# Mutations in a nanobody against F(420)H(2) dehydrogenase subunit O

The target is F(420)H(2) dehydrogenase subunit O from Methanosarcina mazei.

Target sequence: MTDCDLCGKGIPTVIPVRTYPPLLRFAYPEGVWKGLCETCLDSAQKTYLEVNRNHTSCRRGKCSLCGSKTGVFSVELQIPDFSKGIVRKDVDVCYRCLKLVDEAYIRYKREQIEQDHEQGRIHGHEHVHPH

Starting nanobody, numbered sequentially along its chain: QVQLVESGGGLVQAGGSLRLSCAASGRISDFPAVGWYRQAPGKQRELVAAILGPDKKSYGDFVKGRFTISRGNAKNTVYLQMNSLSVEDTAVYYCAAAGPDSWGINPYDESTYDYWGQGTQVTVSS

Co-folded model of the target and the binder:
């Protein structure tokens, strides 16, 4: 089990996201890897799209992924809780980290589509061909 | 092309200790996950330890606190400190790494790791 870097839930598989913590800039110029569960990846990616579509203004805060004290946006997480079912929690994420999440999301979803295609699963669009 | 080279294996008495090293031809810190697997004759290869990012560690259940994975100060090395060794620890130990383009990291799944070393033999005598 590996803990998600946004919600803290232990999960078997995390999606890697590279971040650039400012306090580690000289020690880790290549960046620092974080791991997200699929649900948090989806939530942060949705926030990235909404921010871009709506031109959402940021506010001053501390990013939950890279630790930067900069403009941040609120990401609503849905965290499983064994006593309450689902707990909703807001975390702050800066624009750069939202963009990095979007890049990881695109890579992750592309690979999921490729795996479904290789297993012969076709999700029809304009054409259903013999697989 | 990344190459991983293990060192530090050898013969040790039961109760003893060994420290394995894994050196990469490039910067091992560029990889989201690095780990150690082992394979004894006639057995399936199994996770010993993995480190994700700077400090998230995973261990096989058989480790029971005896082994510790760590990154070296140089960004091209990962270590496995093995203490309280027993005969059941006799195996070939492999260093493995997930590449920077990985889309999913499960430390316990061999398919996570794109790069594998050739292995170093650890033999524990009674």
């Amino acid at each position: 089990m590996t803990d998600c870097d946004l919600c803290g839930k232990g999960i078997p598989t995390v999606i890697p996201v590279r971040t650039y913590p400012p306090l580690l800039r000289f020690a880790y110029p290549e960046g620092v890897w974080k791991g997200l569960c699929e649900t948090c990846l989806d939530s942060a990616q949705k926030t990235y799209l909404e921010v871009n579509r709506n031109h959402t203004s940021c506010r001053r805060g501390k990013c939950s992924l890279c630790g930067s004290k900069t403009g941040v946006f609120s990401v609503e997480l849905q965290i499983p809780d064994f006593s309450k079912g689902i707990v909703r929690k807001d975390v702050d994420v800066c624009y750069r980290c939202l963009k990095l999440v979007d890049e990881a999301y695109i890579r992750y979803k592309r690979e999921q589509i490729e795996q479904d295609h290789e297993q012969g699963r076709i999700h029809g669009h304009e054409h259903v061909h013999p697989h | 092309q990344v190459q991983l080279v293990e060192s530090g294996g050898g013969l040790v008495q039961a109760g003893g200790s060994l420290r394995l090293s894994c050196a990469a031809s490039g910067r091992i810190s560029d990889f989201p996950a690095v780990g150690w697997y082992r394979q004894a004759p006639g057995k399936q290869r199994e996770l010993v330890a993995a480190i994700l990012g700077p400090d998230k560690k995973s261990y096989g259940d058989f480790v029971k606190g005896r082994f510790t994975i760590s990154r070296g100060n140089a960004k091209n090395t990962v270590y496995l400190q093995m203490n309280s060794l027993s005969v059941e620890d006799t195996a070939v130990y492999y260093c493995a790494a997930a590449g920077p383009d990985s889309w999913g990291i499960n430390p316990y799944d061999e398919s996570t790791y794109d790069y594998w070393g050739q292995g170093t033999q650890v033999t524990v005598s009674s």

All structures and binding effects here are computed rather than measured, and may be mistaken.

## Step 1: P32->S and L52->I

Binder P32 in CDR1 rests against target P16 and W33, and L52 in CDR2 against target T2. For P32->S with L52->I, the predicted binding verdict is strongly unfavorable. The nanobody can no longer be placed reliably. Serine may give up useful ring packing and rigidity, but neither mutation is tested alone.

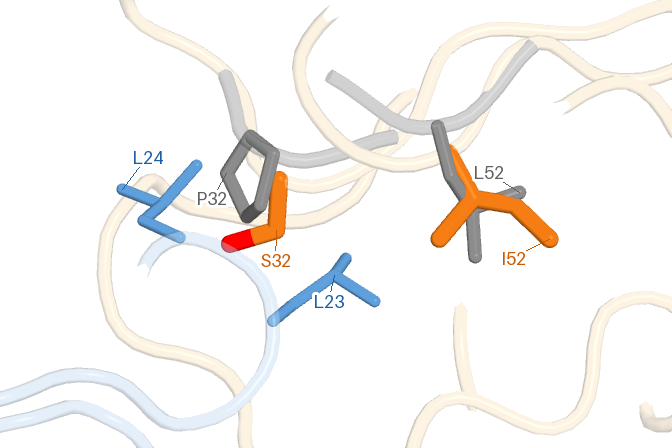
P32->S and L52->I with target L23 and L24, the old binder overlaid on the new pose (old side chains gray, new ones orange, target residues blue). In every panel, a dashed line is a polar contact in that particular model; the discussion ignores those that don't recur across predictions.

## Step 2: P54->M, P100->L and N106->M

Binder P54 in CDR2 contacts target V32. In CDR3, P100 grazes target R18 and W33, while N106 meets target P12 and T13. Once all three mutations are made, the modelled interaction is severely undermined. M54 adds target Y28 and L100 lies against target P16, W33 and R107, but M106 keeps only T13. The pose moves and binder W103 leaves target Y108 and E111, which may outweigh the gains.

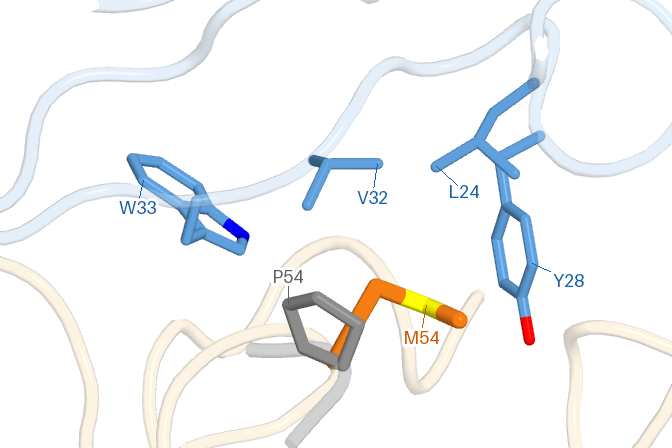
P54->M with target L24, Y28, V32 and W33.

## Step 3: S102->Y

Binder S102 in CDR3 only brushes target P16 and R107. S102->Y is likely a setback. The tyrosine lies against R107 and E111 on a target helix, but binder W103 loses target Y108, and binder S29 its hydrogen bond to target E30. The larger ring may compete with W103 for room.

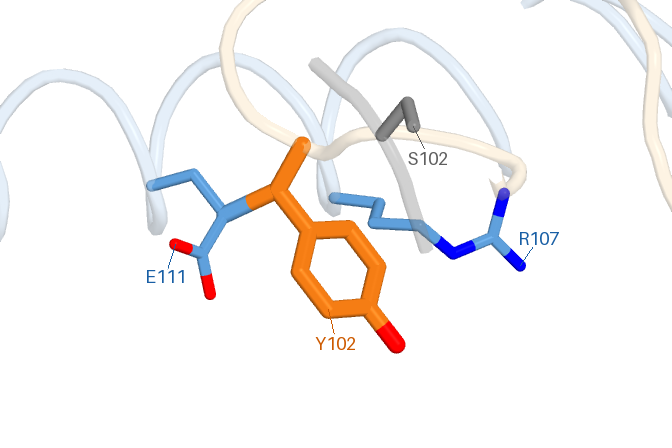
S102->Y with target R107 and E111, the old binder overlaid on the new pose.

## Step 4: P32->S, L52->I and W103->F

Binder P32 contacts target P16 and W33, L52 meets target T2, and W103 in CDR3 leans on target Y108 and E111. The three substitutions sharply reduce predicted affinity. No dependable binding arrangement emerges. The first two mutations already have this effect in step 1, so little can be learned about F103.

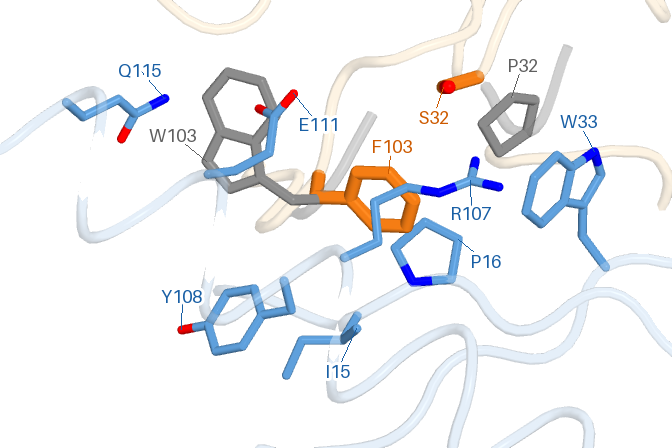
W103->F and P32->S with target P16, W33, Y108 and E111.

## Step 5: P32->W, D101->Y and I105->M

Binder P32 sits against target P16 and W33. In CDR3, D101 skims target R107, while I105 contacts target P16 and shares a backbone hydrogen bond with target V14. The computed verdict on this trio is strongly unfavorable, and the pose becomes uncertain. Tryptophan may be too large for position 32, though either CDR3 mutation could also contribute.

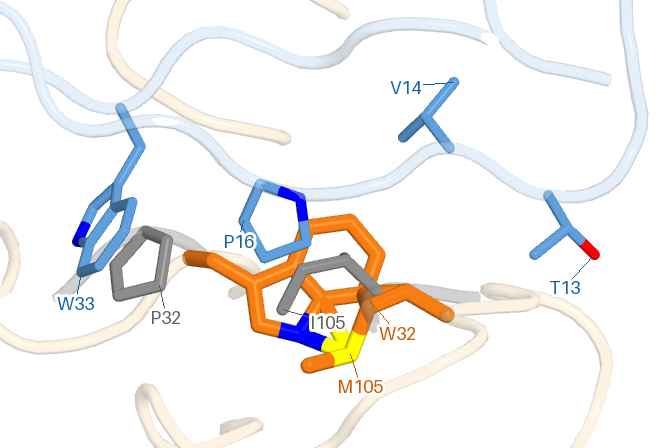
I105->M and P32->W with target T13, V14, P16 and W33.

## Step 6: P54->I

Binder P54 touches V32 on a target strand. Once P54->I is made, the predicted interaction is strengthened, and this design becomes the baseline. Isoleucine keeps V32 and reaches target Y28, probably burying more nonpolar surface. Methionine reaches the same pair in step 2, where the accompanying mutations may mask a benefit.

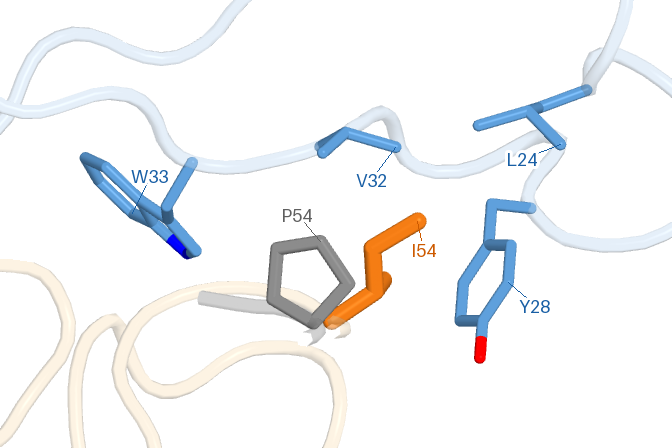
P54->I with target L24, Y28, V32 and W33.

## Step 7: A33->V, L52->F and K56->R

Binder A33 in CDR1 has no lasting target contact, and L52 now only grazes target T2, V14, W33, K34 and G35. Binder K56 in CDR2 touches target T2, hydrogen bonds to the D3 backbone and forms a salt bridge with D5. The set is likely a slight improvement, and all three mutations enter the baseline.

F52 settles against target V14, W33, K34 and G35, while R56 repeats the lysine's contacts and V33 stays off the interface. Better coverage of the target strand by an aromatic ring is a plausible cause, although it is not isolated.

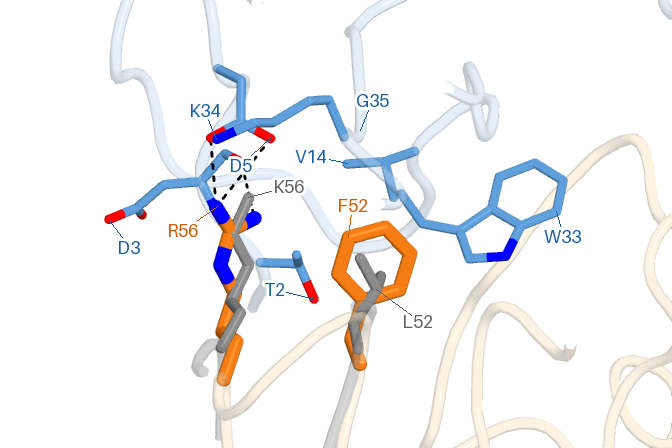
L52->F and K56->R with target T2, D3, D5, V14, W33, K34 and G35.

## Step 8: N106->W

Binder N106 lies against the target loop at P12 and T13. The N106->W substitution greatly reduces predicted affinity. Tryptophan keeps P12 but trades T13 for target P130, and binder R27 loses its salt bridge to target E30. The bulky ring may disturb the wider fit, which new contacts with the target's ends apparently cannot repay.

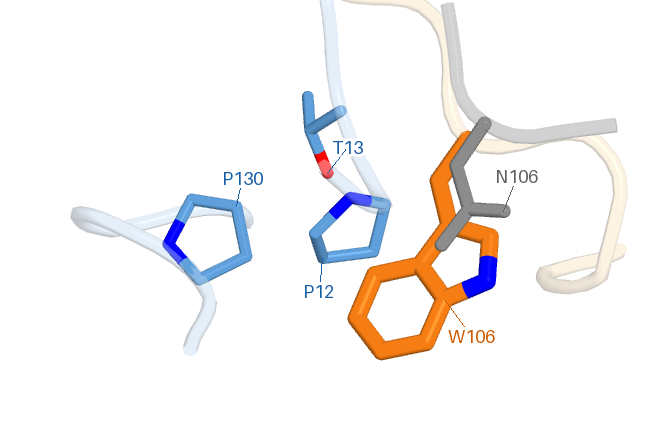
N106->W with target P12, T13 and P130.

## Step 9: R27->H, D30->N and P32->F

In binder CDR1, R27 and D30 form salt bridges with target E30 and R18, respectively. D30 also has a backbone hydrogen bond to target W33, and P32 contacts target P16 and W33. Here the predicted verdict is strongly unfavorable. No trustworthy pose remains, perhaps because two charge pairs are removed while position 32 is crowded.

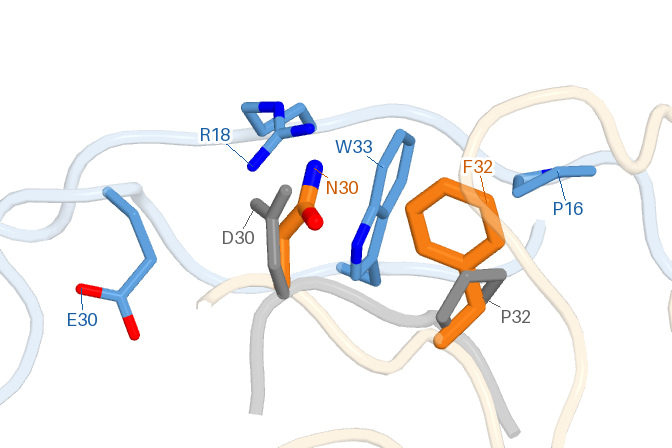
D30->N and P32->F with target P16, R18, E30 and W33.

## Step 10: F52->V, D101->Q and S102->Y

Binder F52 covers target V14 and W33 through G35. Binder D101 and S102 skim target R107, with S102 also near target P16. With these mutations made, the modelled interaction is badly undermined. V52 merely brushes target T2, and Q101 makes only glancing contacts. Y102 engages target E111, Q112 and Q115 as binder W103 loses Y108 and E111. Lost aromatic packing at both 52 and 103 probably contributes.

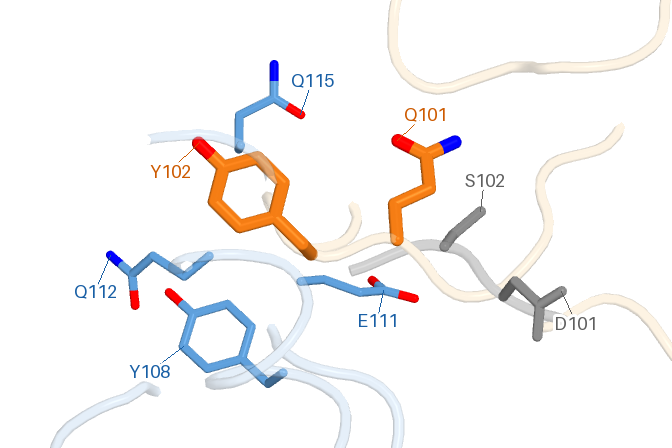
S102->Y and D101->Q with target Y108, E111, Q112 and Q115, the old binder overlaid on the new pose.

## Step 11: P100->Y and D101->S

Binder P100 has marginal contact with target R18 and W33, as D101 does with target R107. The pair is likely a setback. Y100 fits against target I15, P16, A104, R107 and Y108, hydrogen bonding to the A104 backbone. However, the nanobody moves, its S29 and K75 lose hydrogen bonds, and its W103 leaves Y108. Accommodating the tyrosine seems to cost more than it returns.

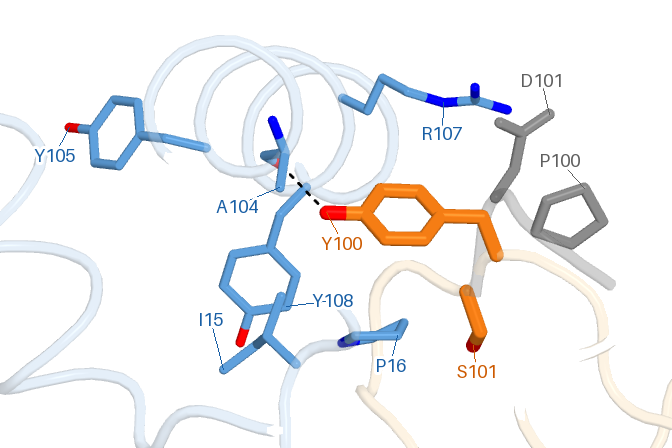
P100->Y and D101->S with target I15, P16, A104, R107 and Y108, the old binder overlaid on the new pose.

## Step 12: W103->R

Binder W103 contacts target Y108, E111, Q115 and H129. The W103->R substitution is roughly neutral for predicted affinity, and the baseline keeps tryptophan. Arginine still lies along Y108 and E111, forming a salt bridge with E111 and a hydrogen bond with Q115. These polar bonds may compensate for the missing ring.

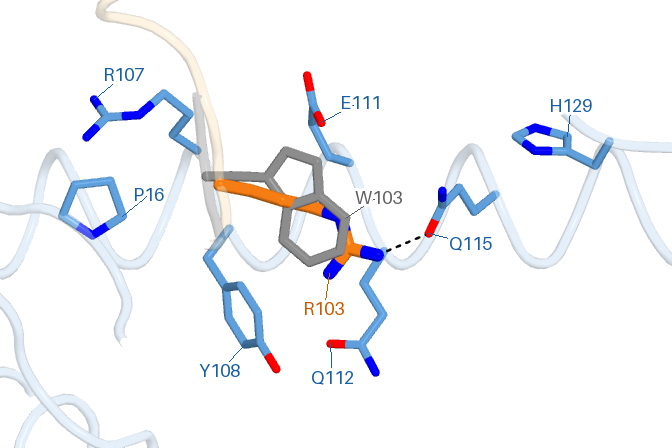
W103->R with target Y108, E111, Q115 and H129.

## Step 13: F52->W, R56->A and S111->L

Binder F52 covers target V14 and W33 through G35, R56 holds target T2, D3 and D5, and S111 in CDR3 has no stable partner. For this combination, the computed verdict is strongly unfavorable. The placement is too uncertain for contacts to explain it, though alanine cannot keep the D5 salt bridge and tryptophan may overfill position 52.

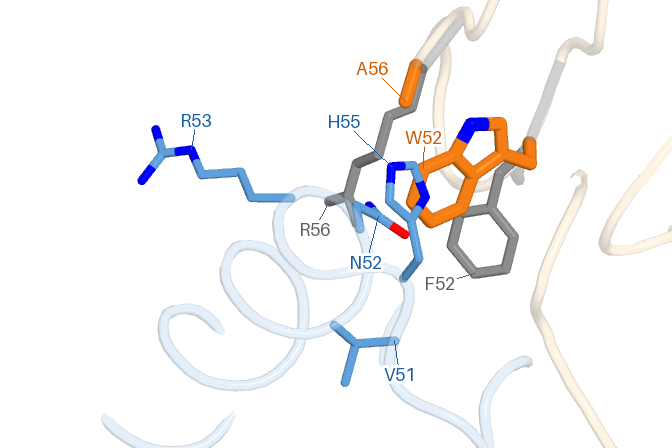
F52->W and R56->A with target V51, N52, R53 and H55, the old binder overlaid on the new pose.

## Step 14: S102->W

Binder S102 lightly touches target P16 and R107. Once S102->W is made, the predicted interaction is weakened. Tryptophan reaches target Q115 and H127 in an altered pose that separates binder R27 from target E30 and binder W103 from target Y108. As with tyrosine, bulk here appears to displace the neighboring side chain.

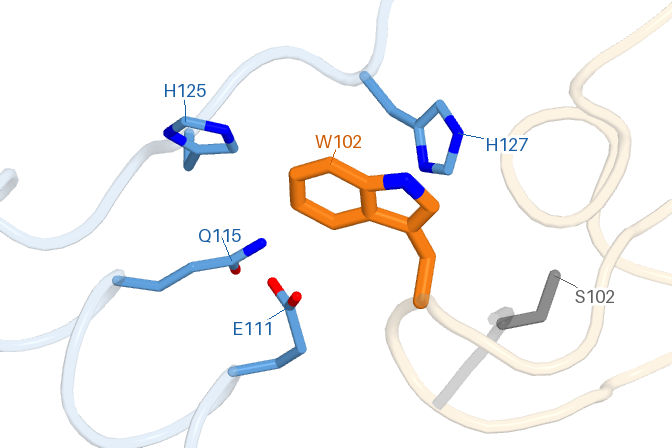
S102->W with target E111, Q115, H125 and H127, the old binder overlaid on the new pose.

## Step 15: G53->I and P100->V

Binder G53 in CDR2 grazes target W33, and P100 grazes target R18 and W33. Together, G53->I and P100->V are likely a major setback. The nanobody finds no well-defined position. There may be no room for a branched side chain at 53, but the two effects cannot be separated.

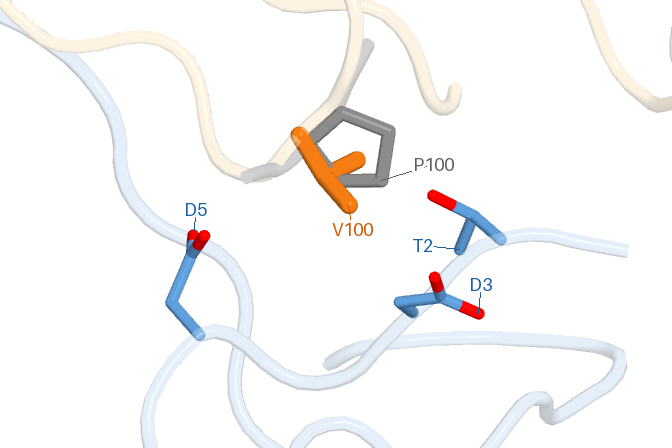
P100->V with target T2, D3 and D5, the old binder overlaid on the new pose.

## Step 16: S29->N and P100->I

Binder S29 in CDR1 hydrogen bonds to target E30, and P100 skims target R18 and W33. The two substitutions reduce expected affinity. N29 keeps that bond and engages target Y28 and W33, while I100 meets target W33 and R107. Binder W103 again loses target Y108, and binder D101 approaches the similarly negative target E111. Either could offset the added contacts.

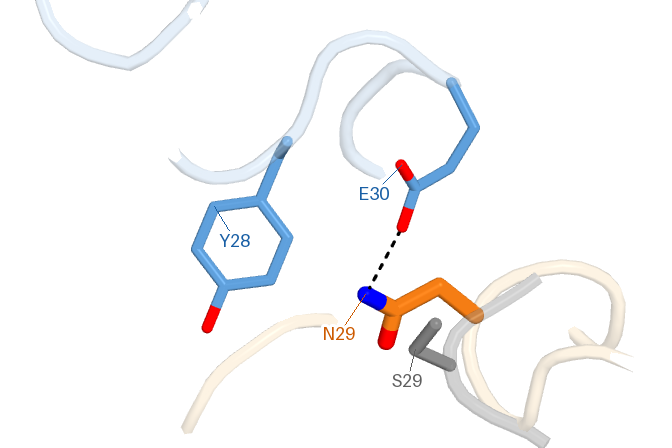
S29->N with target Y28 and E30.

## Step 17: D30->F and G104->L

Binder D30 has a salt bridge to target R18 and a backbone hydrogen bond to target W33. G104 in CDR3 brushes target T13, V14 and P16. For this pair, the predicted verdict is favorable, and both mutations join the baseline.

L104 nestles against target T13, I15 and Y108, while F30 keeps only the backbone bond. Binder R27 gains target A27 and P29, whereas binder K75 loses its bond to A27 and N106 loses target P12. Leucine plausibly fills a largely nonpolar gap left by glycine, although neither mutation is tested alone.

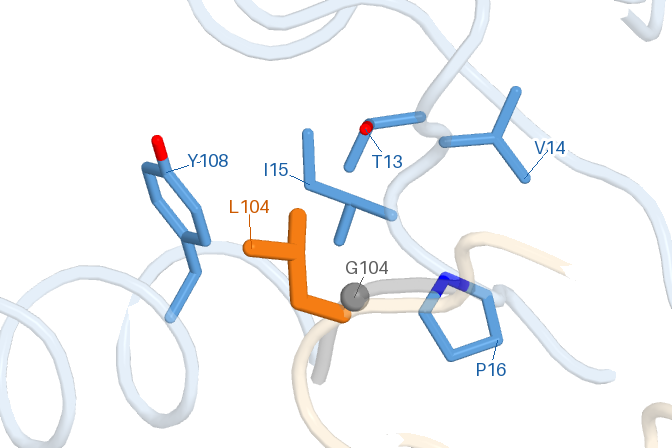
G104->L with target T13, V14, I15, P16 and Y108.

## The resulting design

The best design overall carries D30->F, A33->V, L52->F, P54->I, K56->R and G104->L. It is predicted to bind far better than the starting nanobody, with a confidently modelled interface.

Final sequence: QVQLVESGGGLVQAGGSLRLSCAASGRISFFPVVGWYRQAPGKQRELVAAIFGIDRKSYGDFVKGRFTISRGNAKNTVYLQMNSLSVEDTAVYYCAAAGPDSWLINPYDESTYDYWGQGTQVTVSS

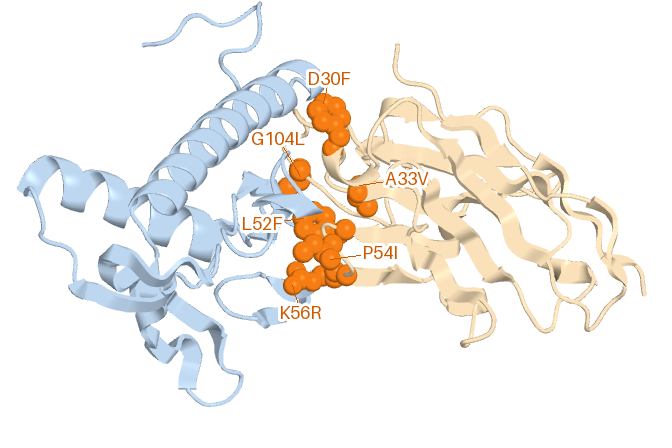
The final complex, with the target pale blue, the binder pale orange and side chains that differ from the start as orange spheres.

## What this target wants from a binder

The predictions favor nonpolar coverage of the target's strands and adjoining loops. On the binder, that means isoleucine at 54 against target Y28 and V32, phenylalanine at 52 over target V14 and W33 through G35, and leucine at 104 against target T13, I15 and Y108. Only the gain at 54 is isolated.

Favored designs also keep binder P32 on target W33, I105 on target V14 and P16, S29 bonded to target E30, and positive side chains at 27 and 56 facing target E30 and D5. Position 30 keeps its backbone bond but need not stay acidic. Position 103 suits a long side chain lying along target Y108 and E111, with tryptophan and arginine about equal.

The predictions disfavor large aromatics at binder 102 and tryptophan at 106. Replacing binder P32, G53 or P100 also fares poorly, though these are only tried alongside other mutations. Above all, they disfavor adding contacts at the expense of the one between binder 103 and target Y108, whose loss repeatedly accompanies weaker predicted binding.